# Antibody Fv substitutions against a Conexibacter STAS-like domain-containing protein

The site on this Conexibacter STAS-like domain-containing protein poses a mixed chemical problem: acidic side chains, which are costly to bury without a partner, lie beside loops rich in small hydrophobic residues. All structures and binding outcomes here are computed, and none has been tested by experiment.

Target sequence: MGVSTTHTTIRPADLFGPVLVGRDEAADLRRDVEQRVEAGERVVFDFSGVVALAPSFADELLAKLPPHALDGGKVAVEHLDRSSSGLVEMAISRRR

Starting Fv: VH: EVQLVESGGGLVQPGGSLRLSCAASGFTNKKPSLSWVRQAPGKGLEWVATIKRKTDRKYYLDSVKGRFTISRDSSKNTLYLQMNSLRAEDTAVYYCAPSPNEPEFYWGQGTLVTVSS VL: DIQMTQSPSSLSASVGDRVTITCKASQNIYFLLAWYQQKPGKAPKTLIYLANKLETGVPSRFSGSGSGTDFTLTISSLQPEDFATYFCLQFEDRPETFGQGTKVEIK

This is the structural model for those sequences.
Amino acid sequence: MGVSTTHTTIRPADLFGPVLVGRDEAADLRRDVEQRVEAGERVVFDFSGVVALAPSFADELLAKLPPHALDGGKVAVEHLDRSSSGLVEMAISRRR
Amino acid sequence: EVQLVESGGGLVQPGGSLRLSCAASGFTNKKPSLSWVRQAPGKGLEWVATIKRKTDRKYYLDSVKGRFTISRDSSKNTLYLQMNSLRAEDTAVYYCAPSPNEPEFYWGQGTLVTVSS
Amino acid sequence: DIQMTQSPSSLSASVGDRVTITCKASQNIYFLLAWYQQKPGKAPKTLIYLANKLETGVPSRFSGSGSGTDFTLTISSLQPEDFATYFCLQFEDRPETFGQGTKVEIK
Repeated sequence: MGVSTTHTTIRPADLFGPVLVGRDEAADLRRDVEQRVEAGERVVFDFSGVVALAPSFADELLAKLPPHALDGGKVAVEHLDRSSSGLVEMAISRRR
Repeated sequence: EVQLVESGGGLVQPGGSLRLSCAASGFTNKKPSLSWVRQAPGKGLEWVATIKRKTDRKYYLDSVKGRFTISRDSSKNTLYLQMNSLRAEDTAVYYCAPSPNEPEFYWGQGTLVTVSS
Repeated sequence: DIQMTQSPSSLSASVGDRVTITCKASQNIYFLLAWYQQKPGKAPKTLIYLANKLETGVPSRFSGSGSGTDFTLTISSLQPEDFATYFCLQFEDRPETFGQGTKVEIK
């Protein structure tokens, strides 16, 4: 009886370009990530190449994730600059 | 720098069809987010349809849904707008425009579509 | 849909004048606003993106400011080549929407 754990890195700048905007695009990606997490995957968002992150995109992609995904370490965030990290933290805190 | 060039405009009767093309030079392996934007004579700019980077997710102005279809052929670096059931109010210069987050791409010069009896 | 209201619709100015154009969004668009310049018979060109970021090659006399719902494009000293129509665009939410434009004419 084996348990398969998959680790997936997603680079939003590769998907959406260097300026991350659009709630629809963010919601689609969040739903995909939710499905992967429910299937037992770990997901890393690599924000390399991102020059700007819209607050609405951050809210839709990250703040709307279930708490067990983000707080439980199933979803991790890398290479987010300090101002964007603060924006993400604010968006998450408003929903908890 | 990537230049966009539109073609396919012309005079067409109401209810007719027309297909616009937008050729991109200088890229072969990218699927940027591109849009059709129109400008009626003497009027402002109106976003008509968008095809999104890589995924080809498509969006349309409500008044053109069901009549217009945006698509791309990545092997030819070409964006298309198929326009069916054309109406007089569709008369405009149609631009092939990059999304604001595609900075290496520049708007095309536009192609005129005239819908008139 | 997010409505963008530009003011004024047109203005007359002389070379050397300071020109201010405003856009107001019907809801919060944060900083997701771009400014374009369009000369007759030509395609629009990006001047400013992300509310205040000057596009490469655009003269420093152009500047943008604002966030949320109120945005301003300023031309500090108008030049002959600046007589054109200016548009703002919001791209925070679909559909992307333009202001109706501001025509800057020679006085």

HC and LC mark the antibody's heavy and light chains, and residues without a chain label belong to the target. Numbering is sequential along each chain. Each trial is compared with the parent sequence, the best design so far.

1. HC R53K, HC R57D, HC P103F and LC L50S are predicted to diminish binding sharply. In the parent sequence, HC R53 of CDR-H2 lies against L15, F16 and G17, HC R57 forms a salt bridge with D28, and LC L50 covers V19 and A52. The variant cannot be placed reliably, so charge repulsion and lost hydrophobic contact are only inferred causes.

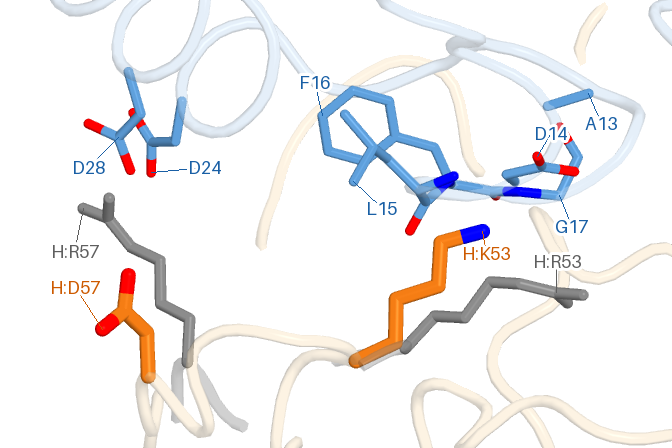
HC R53K and HC R57D are overlaid on the parent pose near target L15, F16 and D28, with old side chains gray, new ones orange and target residues blue. In every panel, a dashed line is a polar contact in that particular model; some don't hold up in repeat predictions, and the text doesn't count them.

2. HC K52E with LC L50Y gives a large predicted loss. HC K52 normally pairs with E25, which a glutamate would probably repel, and tyrosine may crowd V19 and A52. No dependable pose emerges to separate these effects.

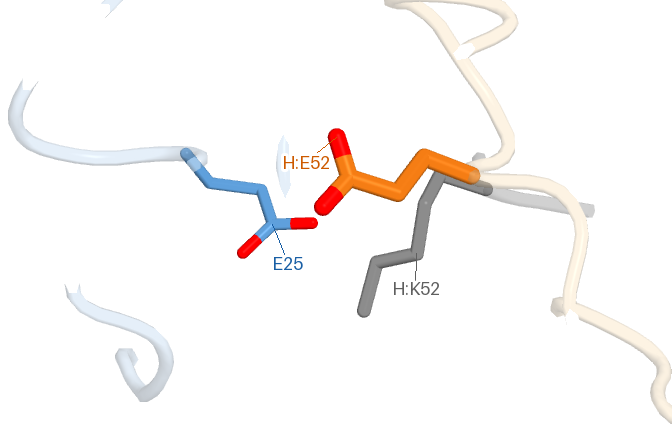
HC K52E is overlaid on the parent pose beside target E25.

3. With HC K54R, LC Y30F and LC F91M, predicted affinity is much lower. The original residues respectively hydrogen-bond to the D14 backbone, rest on P55 and touch V21. The substitutions are fairly conservative, and an uncertain pose leaves the loss unexplained.

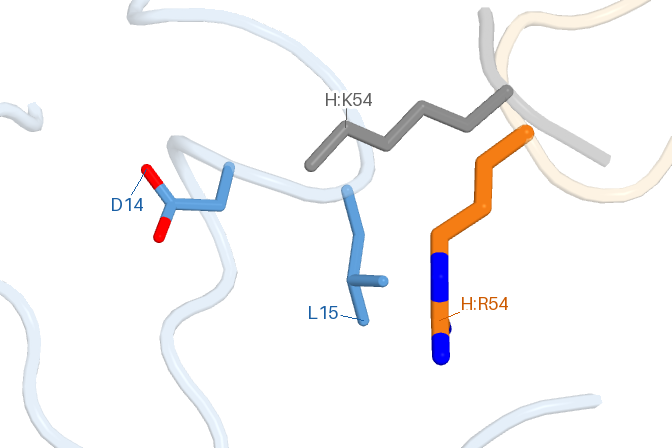
HC K54R is shown with target D14 and L15.

4. HC R57E and LC F91L are expected to hurt binding badly. An acid again replaces the partner of D28, suggesting repulsion, while V21 loses its neighboring aromatic ring. Either could matter, and the model settles on no clear pose.

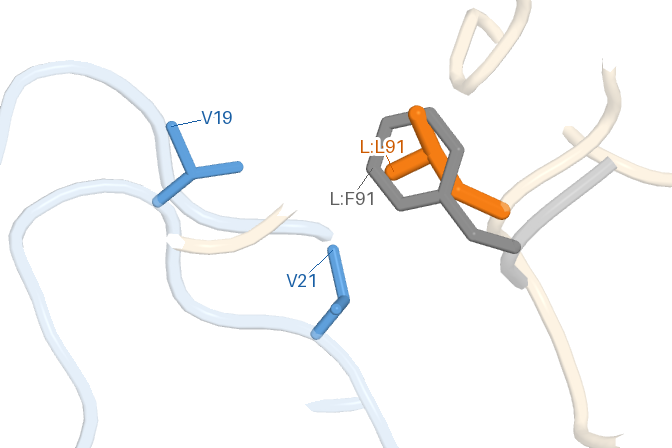
LC F91L is shown near target V19 and V21.

5. HC K52R, LC L50F and LC E92L make the Fv far less likely to bind, by the model. Positive charge remains available for E25, but leucine cannot reproduce the hydrogen bond from LC E92 to S56, and phenylalanine may fit poorly against V19 and A52. The new contacts cannot be assigned with confidence.

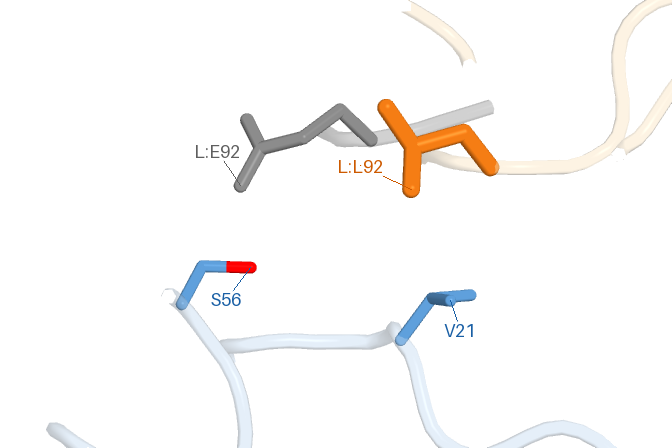
LC E92L appears with target V21 and S56.

6. HC Y59F, LC L50I and LC E92F lower predicted affinity. The phenylalanines cannot make the former hydrogen bonds to E25 and S56, and they only graze the target. LC I50 keeps V19 but loses A52, suggesting that shape matters here as well as hydrophobicity.

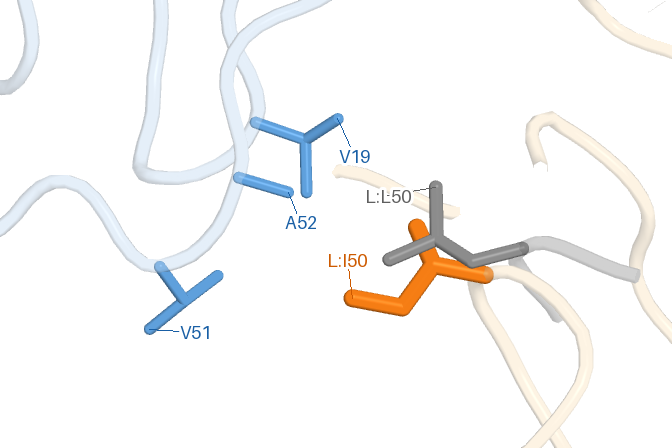
LC L50I is shown beside target V19, V51 and A52.

7. HC R53I, HC N101H, LC Y30W and LC F31Y produce a predicted loss. HC I53 gives up the arginine's contacts along L15 to G17. In CDR-H3, HC H101 touches V19 and V21 but lacks the asparagine's hydrogen bonds to the F16 and V19 backbone. LC W30 reaches L87, while LC Y31 loses P55. The added packing apparently fails to compensate.

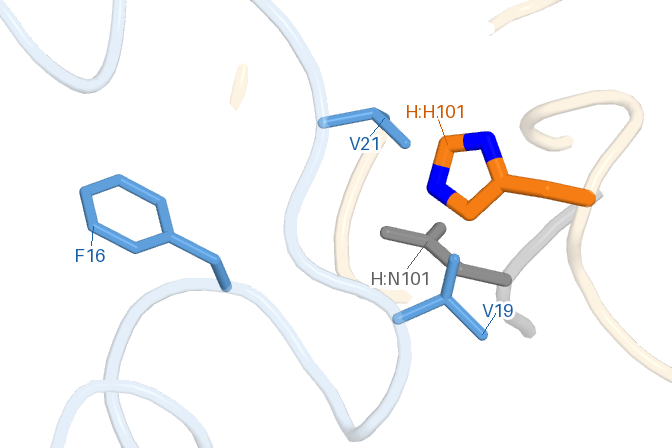
HC N101H appears with target F16, V19 and V21.

8. Predicted binding falls steeply with HC R57A, HC N101A, LC L50V and LC R94F. These remove the side chains that form salt bridges with D28 and E25 and hydrogen bonds with the F16 and V19 backbone. Lost polar pairing is a plausible cause, though no reliable pose confirms it.

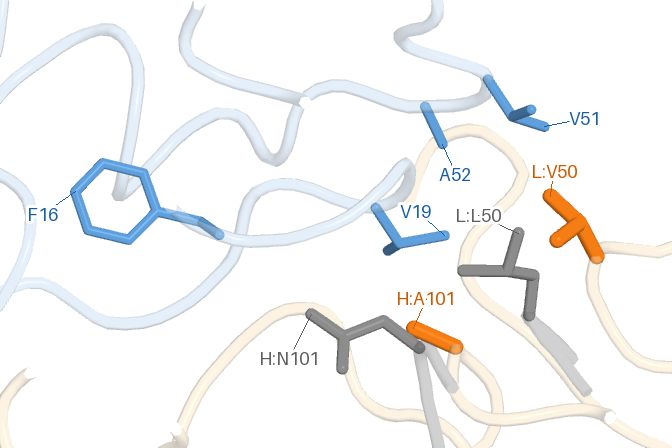
HC N101A and LC L50V are shown near target F16, V19, V51 and A52.

9. HC K54G and HC E104F are predicted to boost binding greatly, and both enter the parent sequence. Neither new residue touches the target steadily, and glycine forfeits the lysine's contacts with D14 and L15. HC P103 now meets P18, and HC N101 gains V21 but loses its hydrogen bond to V19, while LC F91 loses its packing against V21. These contacts do not readily explain so large a gain, which may reflect altered loop conformations.

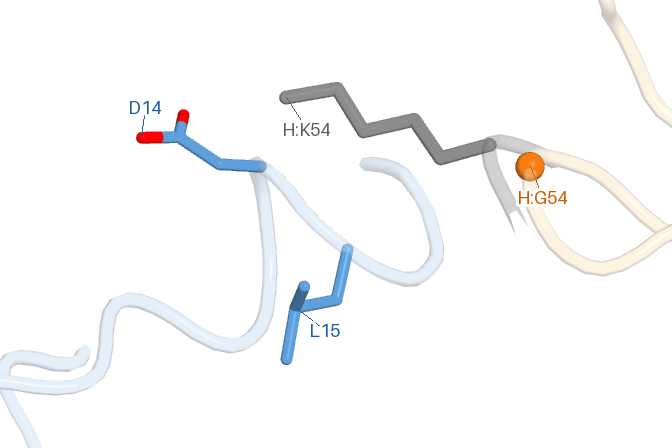
HC K54G is shown with target D14 and L15.

10. HC N101V with LC Y30L is expected to hurt binding. LC L30 still meets P55, but HC V101 keeps only V19 and loses V21. HC R53 also releases F16 and G17, and HC P103 releases P18, suggesting a looser fit along this target loop.

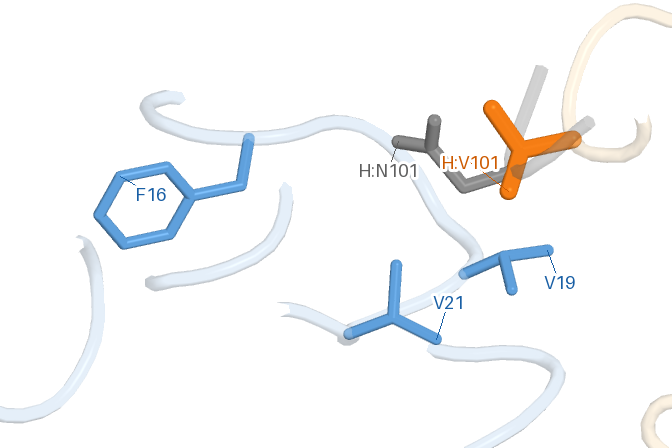
HC N101V appears beside target F16, V19 and V21.

11. HC N101D, HC P103Y and LC K53R bring a predicted gain and are carried forward. HC D101 forms a backbone-to-backbone hydrogen bond with V19. HC Y103 covers P18, V19 and V51, where proline reaches only P18, and LC R53 adds a hydrogen bond to the V51 backbone. Both hydrophobic coverage and backbone pairing may contribute.

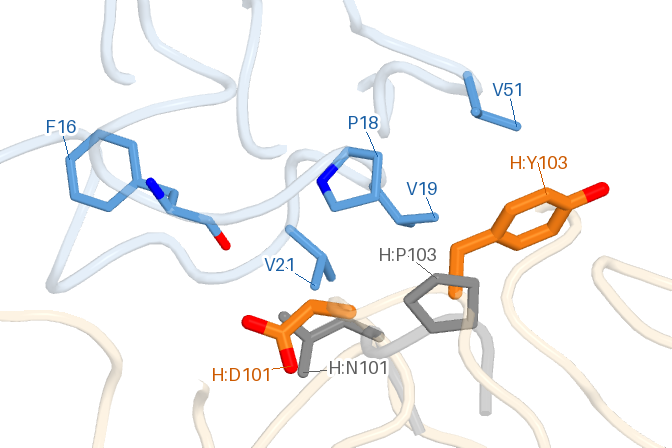
HC N101D and HC P103Y are shown with target P18, V19, V21 and V51.

12. Predicted affinity is higher with HC D101E, HC Y103L, LC N52D and LC E96H, and all join the parent sequence. The longer HC E101 keeps the backbone bond to V19 and adds contact with V21. HC L103 covers the same residues as tyrosine, so an aromatic ring seems unnecessary. Neither LC substitution makes steady target contact, although indirect effects are possible.

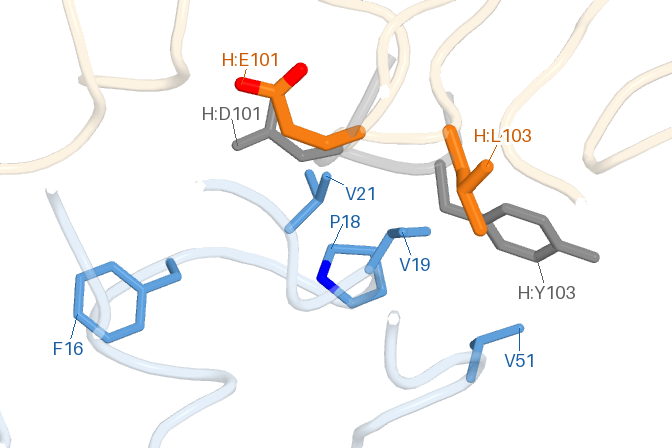
HC D101E and HC Y103L appear with target P18, V19, V21 and V51.

13. HC R53M, HC E101Y and LC Y30F are predicted to diminish binding. Methionine loses L15, and HC Y101 loses both the backbone bond and the packing with V19, while LC F30 retains P55. HC Y59 and LC R94 also lose their bonds to E25, so the disturbance appears to spread across the site.

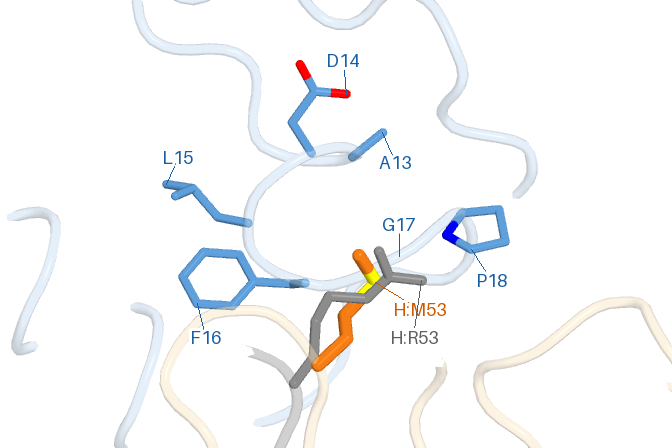
HC R53M is shown along target A13 to P18.

14. With HC R53Q and HC Y59W, the Fv is less likely to bind, by the model. Glutamine trades the arginine's packing for hydrogen bonds to the D14 and G17 backbone. Tryptophan loses the tyrosine's hydrogen bond to E25 and finds no steady replacement. The new bonds seem insufficient to offset these losses.

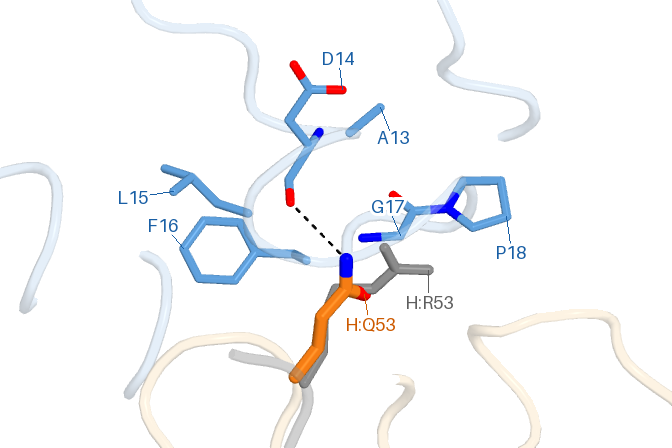
HC R53Q is shown along target A13 to P18.

15. HC Y59I, HC E101L and LC F91W cause a large predicted loss. HC I59 no longer engages E25, and HC L101 touches both V19 and V21 but lacks the backbone bond. LC W91 meets V19, while HC R57 loses a salt bridge to D24 and LC F31 leaves P55. Hydrophobic contact apparently cannot replace the polar anchors.

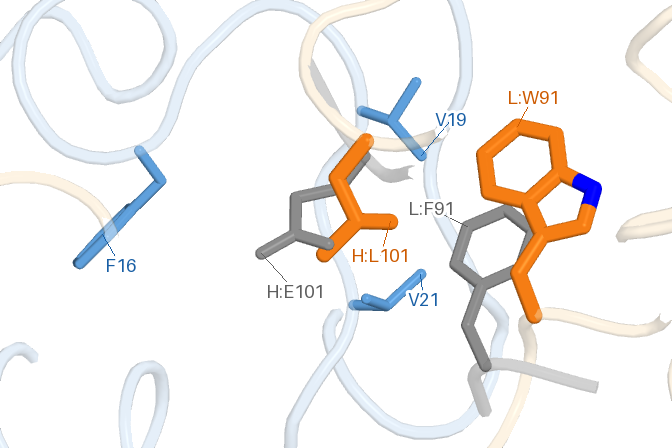
HC E101L and LC F91W appear near target F16, V19 and V21.

The best design is that of trial 12, with far higher predicted affinity than the starting Fv and a confidently modelled interface. It carries HC K54G, HC N101E, HC P103L, HC E104F, LC N52D, LC K53R and LC E96H.

Final Fv: VH: EVQLVESGGGLVQPGGSLRLSCAASGFTNKKPSLSWVRQAPGKGLEWVATIKRGTDRKYYLDSVKGRFTISRDSSKNTLYLQMNSLRAEDTAVYYCAPSPEELFFYWGQGTLVTVSS VL: DIQMTQSPSSLSASVGDRVTITCKASQNIYFLLAWYQQKPGKAPKTLIYLADRLETGVPSRFSGSGSGTDFTLTISSLQPEDFATYFCLQFEDRPHTFGQGTKVEIK

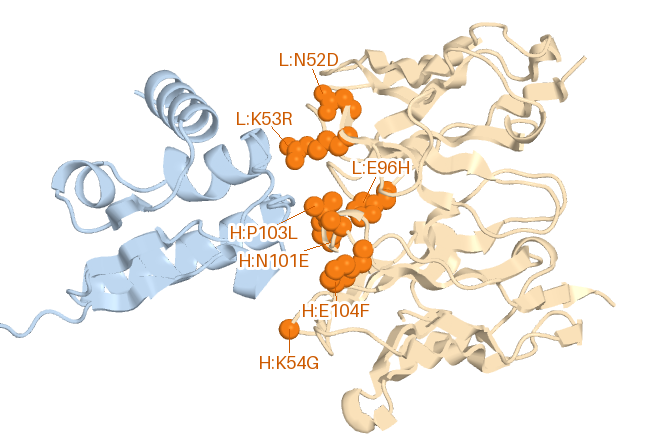
The final complex shows the target in pale blue and the Fv in pale orange, with side chains that differ from the start as orange spheres.

Every trial combines substitutions, so preferences at single positions are inferences. Around the acidic D24, E25 and D28, the predictions favor basic residues (HC K52, HC R57 and LC R94) and the hydroxyl of HC Y59. Along L15 to V21, they favor the long side chain of HC R53, an acidic residue at HC 101 whose backbone pairs with V19, and leucine or tyrosine at HC 103 to cover P18, V19 and V51. HC G54 and HC F104 are favored as a pair despite lacking steady target contact.

LC Y30, LC F31, LC L32 and LC L50 supply hydrophobic cover for V19, V21, A52, A54 and P55, while LC E92 hydrogen-bonds to S56. The predictions disfavor combinations that place acids at HC 52 or HC 57, replace HC R53, LC L50 or LC F91, or exchange the polar residues at HC 59, HC 101 or LC 92 for hydrophobic ones.